Designing a minibinder against a CHC2 zinc finger

The target is a CHC2 zinc finger from Bacteroidota, and the sequence may cover only one domain of the protein. The site lies mainly on its strands and their neighbouring loops, with a helical patch alongside.

Target: MNFSNHNMTIAQAKTLDLINYLAVLGFKPSKIKGSDFWFLSPLRVEKTPSFKVNQKLNCWYDHGIGKGGNLIAFGLLYYNCSISELLQNLSHTFSLQKPITQHANEDPKRTYKIQILKEEPLASPSLLRYLEQRRIPIKIAQQFCVEIRYALNKNTYYGIGFKNDLGGFEIRNPYFKTSSSPKGITSFDNCSNEVVVFEGFIDFLSFKATTKNLPENSQDFVVLNSVSFFERARPFMENHQSIRLFLDRDETGQNYTSRALSLSTKYTDESKLYEHYKDLNDWSMNCGKSAKRHLGRKL

Starting binder: MTIEEMFQEIERAAHALGQTRDEDRGKELAARIIDLSDEMRADGASQDELDAVARAFSPGLGGWFERMDQ

Modelled complex:
Amino acid sequence: MNFSNHNMTIAQAKTLDLINYLAVLGFKPSKIKGSDFWFLSPLRVEKTPSFKVNQKLNCWYDHGIGKGGNLIAFGLLYYNCSISELLQNLSHTFSLQKPITQHANEDPKRTYKIQILKEEPLASPSLLRYLEQRRIPIKIAQQFCVEIRYALNKNTYYGIGFKNDLGGFEIRNPYFKTSSSPKGITSFDNCSNEVVVFEGFIDFLSFKATTKNLPENSQDFVVLNSVSFFERARPFMENHQSIRLFLDRDETGQNYTSRALSLSTKYTDESKLYEHYKDLNDWSMNCGKSAKRHLGRKL
Amino acid sequence: MTIEEMFQEIERAAHALGQTRDEDRGKELAARIIDLSDEMRADGASQDELDAVARAFSPGLGGWFERMDQ
């Protein structure tokens, strides 16, 4: 029997990264300029992004309502709840991982970066269940991903890790996504004339799941891991005869797709396959049996 | 510091936050406001006093974001 009842403290909550928290809640930035991230406000209905977050301040301001603050202030407004209720909600939001007690006097600079503690085979039941909910076969995920244990802000977490070409990781669990340094793309060079390009590794895994009947190593792949790494990926991509883009259908992803199409006729925009969805994985989850048939016809 | 003294310091820091273009100073000022707010809460500040902190902090952040857009 677990006798511990570990609710998150105010001290722990205020060290959580606000941009990552918003991403866990399902909010992606509409625009990024330096350390500033623009969002459609989570606090009201609007068509023009007026909710700003600064990564260094770890604070927000909503120009539409004239209010701002830290993550706690946001959560209190978003849920219209007490601080005790918010702390309980935050504990559940991040409860996939059991917090490990950290030493109280750690240097704050050391606790603000992700530290990779361990890589191990992907096996935790909660992560496997998450993959199944996203309709990704466990064997496919285990082929390309590991389980990462990492430290952030005095706490230990774990998630699905996807290694980049520089040795860093993209990390995903049911509640948020993050990355460790060094940041970069992930490439798969199978000496094919065609490269297939994804914004994130969940979309890559979805593609592999629906094309598992193709000959192994029949295609090259790039996972950008951030659409901002598009230019970094161009030398590898443009050495191919055909470049198939599966980027997100948000404003930023569509802008990069449009840029790619203007650079060369080698680029093909495949995102029309999931026209009414944010990305390939979201489309495959929502189409059920039909999603498998559609991907088989075209992917 | 008393709760009143902490709030006065928050008001000064929020005003300075709205005036600076320096990201490192902005981070320092925001962190100071947040830490003082947490100390006020720990010292038994009323909800009205904590709401006043939010009202002081918001224009500071608004000014900071507006100046950084320039």

The 70-residue binder meets this site with helices 2 and 3. Every structure and binding outcome here comes from computer prediction, not from measurement. Each mutant is made from, and compared with, the best design so far, called the template.

Mutant 1. W64F trims a ring on binder helix 3, where tryptophan rests against target N54 and L57. With this change, binding is expected to fall far below the template's. No reliable bound structure emerges, so contacts cannot explain the loss. The smaller ring may give too little support in this particular sequence. W64 stays.

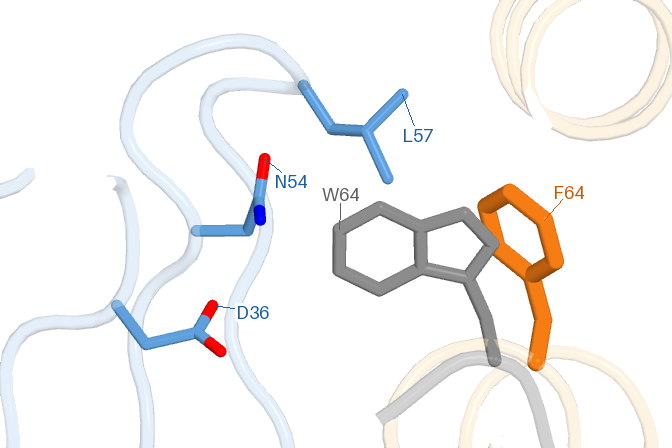
Binder W64F near target D36, N54 and L57, with the old side chain gray, the new one orange and target residues blue. Throughout, dashed lines are the polar contacts of just the one model drawn; a bond that most other predictions lack is treated as absent in the text.

Mutant 2. M68R replaces a helix 3 methionine that only grazes target D36. Predicted affinity stands above the template's. The arginine forms a salt bridge with D36, and binder D69 no longer sits close to that like charge. Answering an acidic group with a basic one probably explains the gain. M68R enters the template.

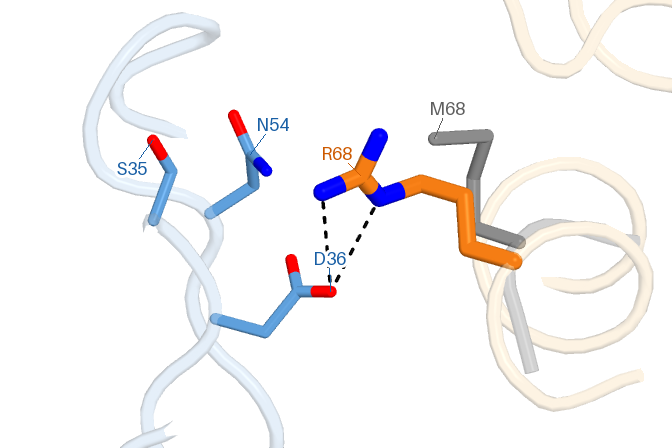
Binder M68R near target S35, D36 and N54.

Mutant 3. L61S puts a small polar residue on helix 3, where leucine lies across target C59, Y61, G68 and G69. Of the two designs, the template is by far the better predicted binder. The mutant has no dependable docking position. Glycines leave the target backbone exposed, and serine probably cannot cover it as leucine does.

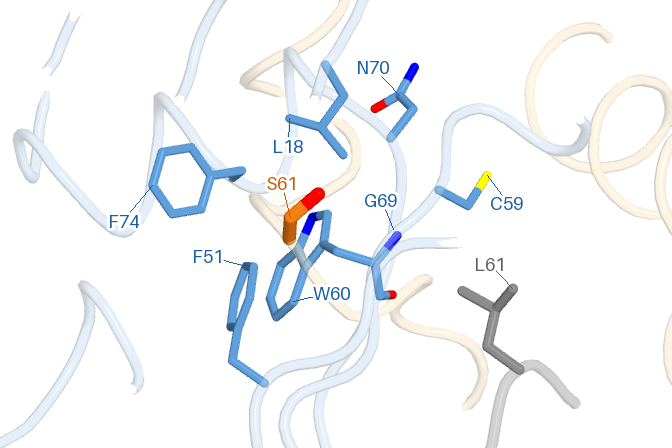
Binder L61S overlaid on the template's pose, near target C59, W60 and G69.

Mutant 4. F57M/S58D changes neighbours on helix 3. The phenylalanine rests on target G69, while the serine touches target K67 and hydrogen-bonds to the backbone of G68. The prediction is a large regression from the template, with no convincing complex. Losing the flat ring or the hydroxyl could be responsible, and the pair does not separate them.

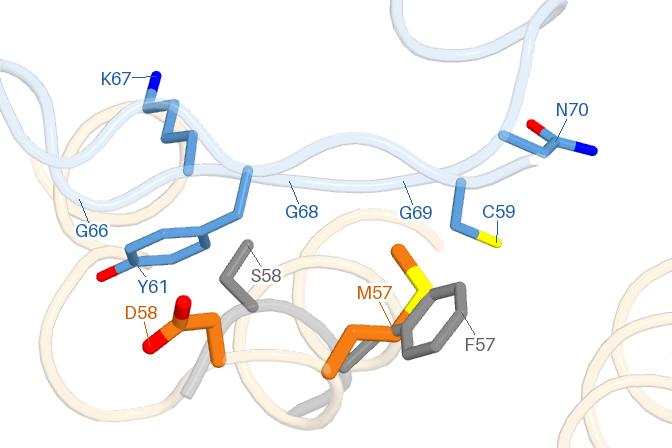
Binder F57M/S58D overlaid on the template's pose, near target K67, G68 and G69.

Mutant 5. R41Q removes a charge from helix 2, where arginine leans on target I83. Binding is expected to stay about level with the template's. Glutamine merely brushes target I10 and I83, which suggests that close packing on I83 matters little. The template keeps R41.

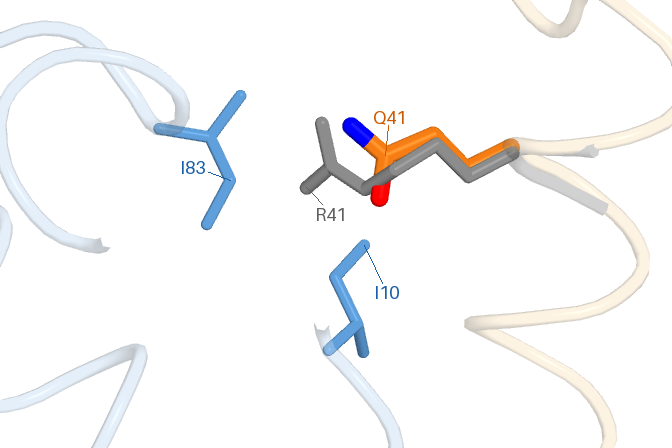
Binder R41Q near target I10 and I83.

Mutant 6. L61F brings an aromatic ring to the leucine position facing target C59, Y61, G68 and G69. Modelled affinity stands far below the template's, and the binder cannot be placed with confidence. Being hydrophobic is apparently not enough, perhaps because the larger, rigid ring does not fit.

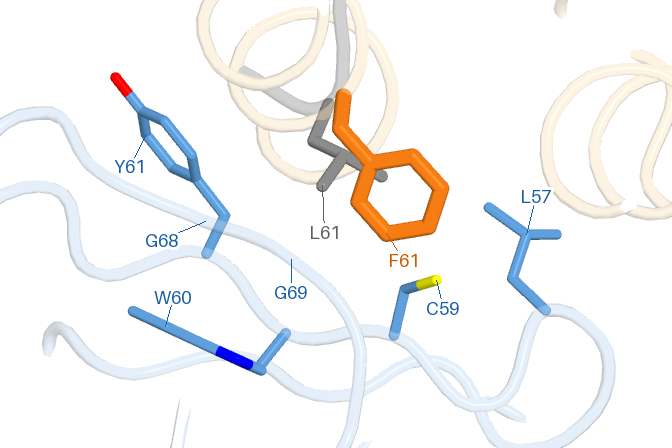
Binder L61F overlaid on the template's pose, near target C59, Y61, G68 and G69.

Mutant 7. F65A/R68K changes two helix 3 residues: the phenylalanine covering target K52, V53, N54 and Y61, and the arginine paired with target D36. The better predicted binder is the template, by a wide margin. No trustworthy complex results. Lysine keeps the charge whereas alanine discards a whole ring, so F65A is the likelier cause, although neither change is tested alone.

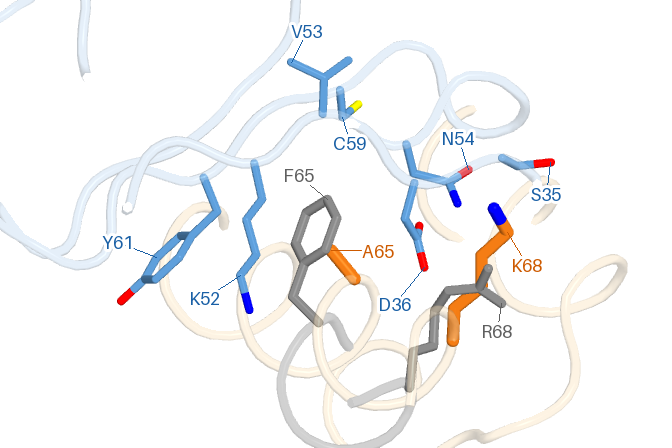
Binder F65A/R68K overlaid on the template's pose, near target D36, K52, V53, N54 and Y61.

Mutant 8. L61V shortens the side chain that spans target C59, Y61, G68 and G69. This is computed to be a severe step back from the template, with no settled binding mode. Valine has less reach and suits a helix less well. Since serine, phenylalanine and valine all fare badly, the patch seems to need leucine's particular size and shape.

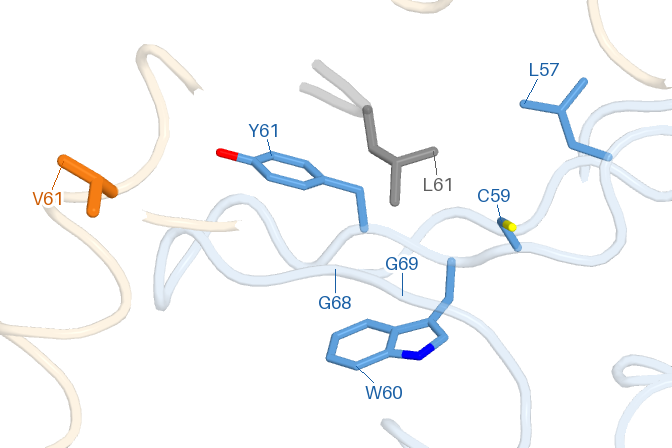
Binder L61V overlaid on the template's pose, near target C59, Y61, G68 and G69.

Mutant 9. R41L places a hydrophobic residue on helix 2, where arginine contacts target I83. Binding is expected to decrease relative to the template's. Leucine packs against target I10 instead, a plausible pairing that does not explain the loss. Given the tolerance for glutamine, this position may prefer a long polar side chain.

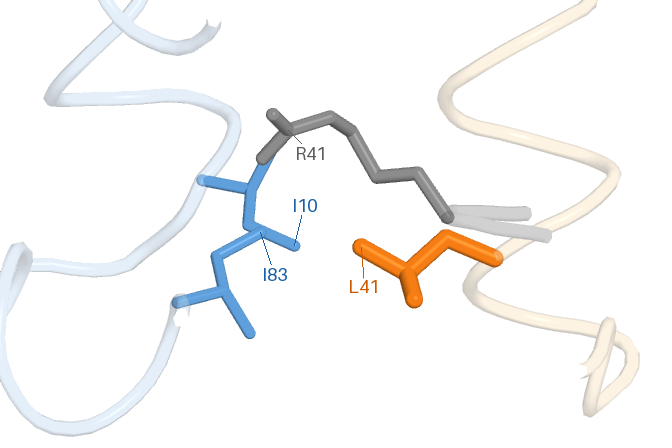
Binder R41L near target I10 and I83.

Mutant 10. F57I exchanges the helix 3 ring lying on target G69 for a branched aliphatic group. Predicted affinity drops far below the template's, and no credible docked structure remains. A flat ring probably lies against glycine backbone better than isoleucine can. That may also apply to the methionine in mutant 4.

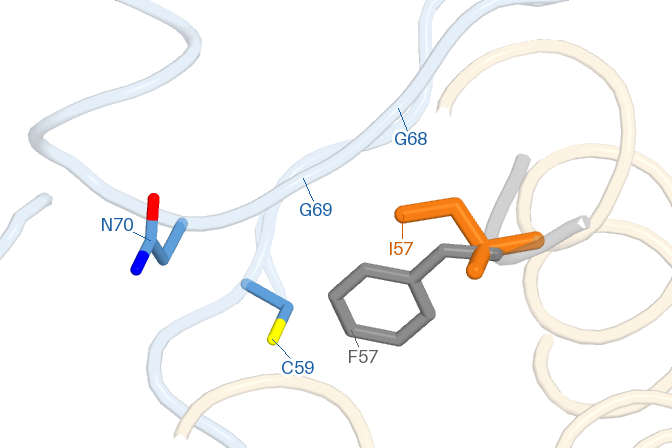
Binder F57I overlaid on the template's pose, near target C59, G68, G69 and N70.

Mutant 11. E66D shortens an acidic residue on helix 3 that hardly reaches target H63. Of the two designs, the mutant is the better predicted binder. Aspartate touches H63 just as lightly, so the contacts do not account for the gain. E66D joins M68R in the template.

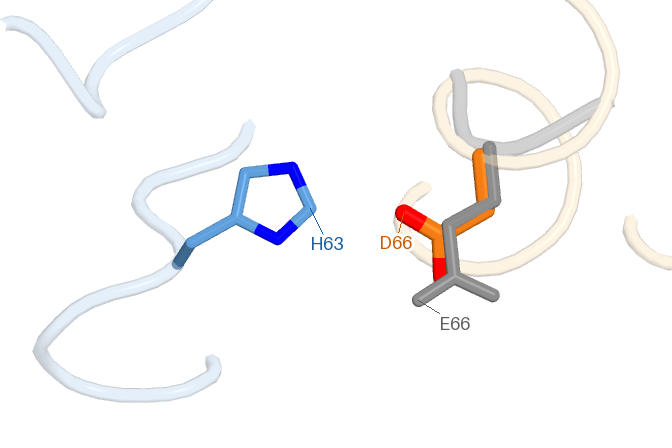
Binder E66D near target H63.

Mutant 12. A30T enlarges a helix 2 alanine that sits against target L57. The model gives a large regression from the template. The binder docks differently, with threonine against target T9 and I10 and hydrogen-bonded to the I10 backbone. The original arrangement probably lacks room for a branched side chain, and the new contacts do not compensate.

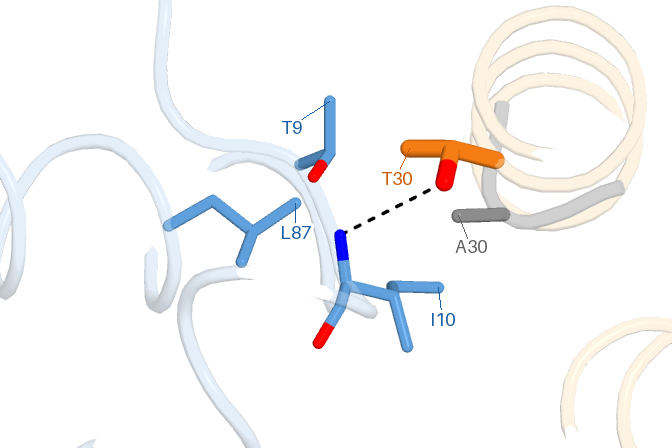
Binder A30T near target T9, I10 and L87, with the old binder overlaid on the new pose.

Mutant 13. G62K/W64F alters two helix 3 residues: a glycine that skims target Y61, and the tryptophan on target N54 and L57. Binding is expected to increase relative to the template's. Lysine now packs on Y61, phenylalanine keeps both of tryptophan's partners, and binder R68 adds packing against target D36.

Recall that W64F alone was predicted to be very harmful, so its effect seems to depend on context. Lysine may help by covering the tyrosine and stiffening the helix. However, G62K is not tested alone, and M68R and E66D are now present too. Both changes enter the template.

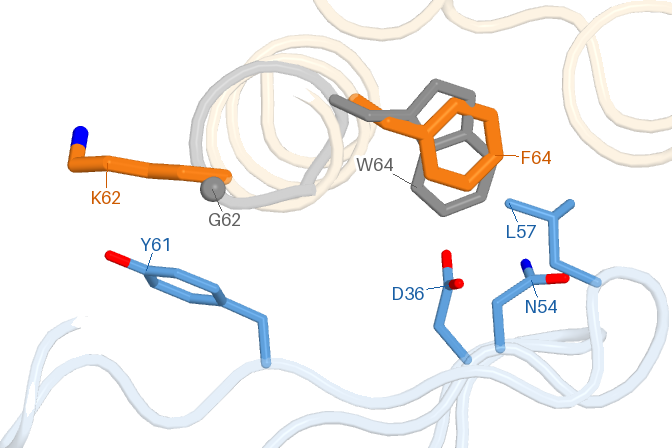
Binder G62K/W64F near target D36, N54, L57 and Y61.

Mutant 14. I34R introduces a charge on helix 2, where isoleucine rests on target N70. Computed affinity stands below the template's. Arginine lies against target K14 instead, and binder F57 picks up target C59. Losing the N70 contact while bringing two positive groups together probably outweighs that extra packing.

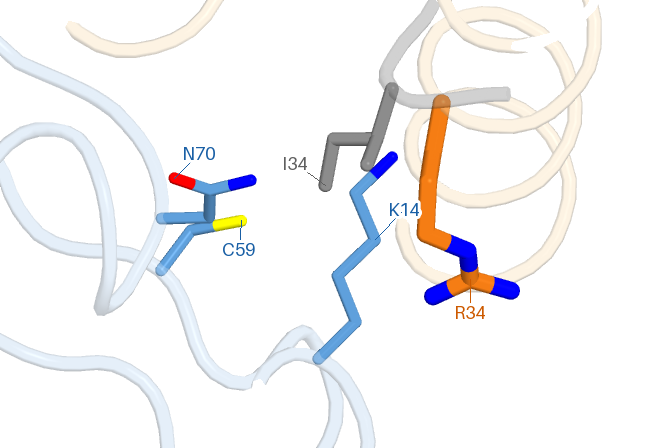
Binder I34R near target K14, C59 and N70.

Mutant 15. D24Q neutralizes a helix 2 aspartate that forms a salt bridge with target K56. Neither design is clearly the better predicted binder. Glutamine makes no lasting contact with the target, so the bridge appears to contribute little, as is common for ion pairs exposed to water. D24 stays.

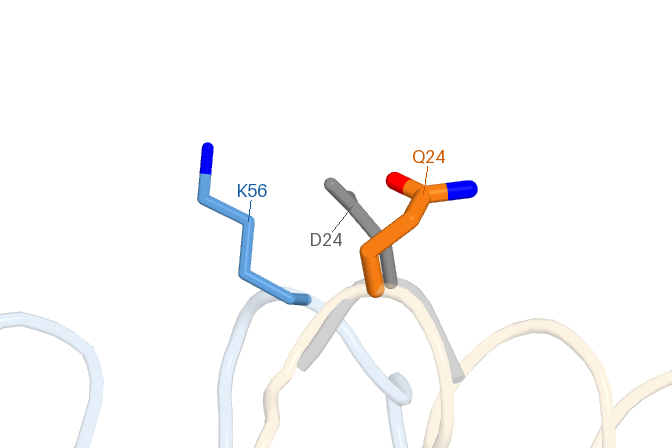
Binder D24Q near target K56.

Mutant 16. I34V/F65L shrinks the helix 2 isoleucine on target N70 and the helix 3 phenylalanine, which now covers target K52, V53, N54, W60 and Y61. The predicted result is a steep decline from the template, with no reliable placement on the target. Both mutants lacking F65 fare badly, which points to its ring, but each carries a second change.

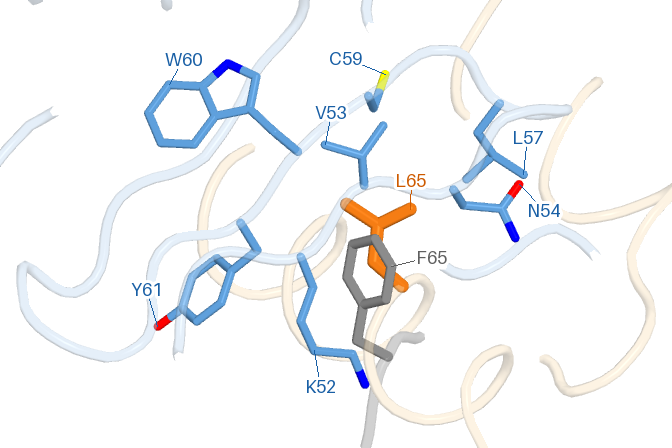
Binder F65L overlaid on the template's pose, near target K52, V53, N54, W60 and Y61.

Mutant 17. E23Y/S58T changes both contacting helices. The helix 2 glutamate hydrogen-bonds to target S35 and N54, touches K56 and sits near the like charge of D36. The helix 3 serine touches target K67 and hydrogen-bonds to the G68 backbone. Binding is expected to decrease sharply relative to the template's. Tyrosine packs on target S35, N54 and K56, and threonine on target Y61 and K67, but neither retains the hydrogen bonds. Binder R68 also loses its packing on target D36. The missing bonds are a likely cause, though neither change can be singled out.

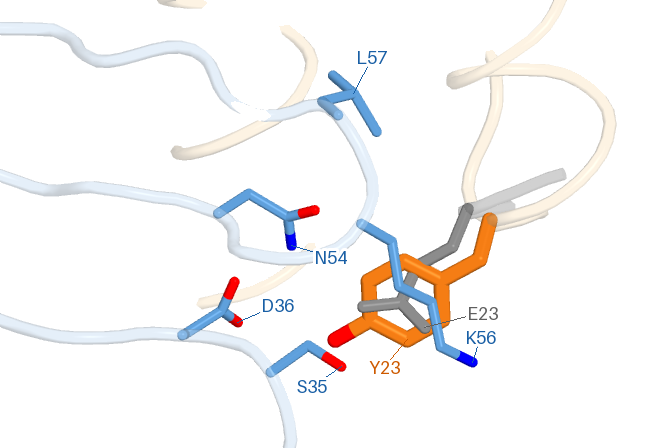
Binder E23Y near target S35, D36, N54 and K56.

The best design overall is mutant 13, carrying G62K/W64F/E66D/M68R. Its modelled interface is confident, and it is predicted to bind far better than the starting design.

Final binder: MTIEEMFQEIERAAHALGQTRDEDRGKELAARIIDLSDEMRADGASQDELDAVARAFSPGLKGFFDRRDQ

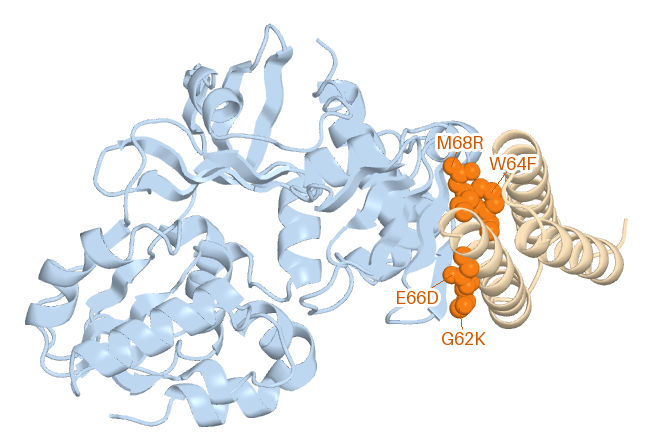
The whole final complex, with the target pale blue, the binder pale orange and side chains that differ from the start as orange spheres.

For this target, the predictions favor a closely fitted hydrophobic face on binder helix 3. They call for leucine at 61 over target C59, Y61, G68 and G69, a phenylalanine ring at 57 on target G69, and probably another at 65 across target K52 to N54. Binder position 64 holds an aromatic ring against target N54 and L57, with phenylalanine favored only in the later template, alongside K62 on target Y61.

Around that face, the predictions favor arginine at binder 68 opposite target D36 and, for unclear reasons, aspartate at 66. The hydrogen bonds of binder E23 and S58 look worth keeping, although the evidence comes from paired changes. Salt bridges from binder D35 and D38 to target K14, and from binder D69 to target K52, persist but are untested, while the one from D24 seems dispensable. On binder helix 2, the models favor small alanine at 30, isoleucine at 34 and a long polar residue at 41. They argue against reshaping L61, removing the ring at 57, adding bulk at 30, making 41 hydrophobic or placing a positive charge beside target K14.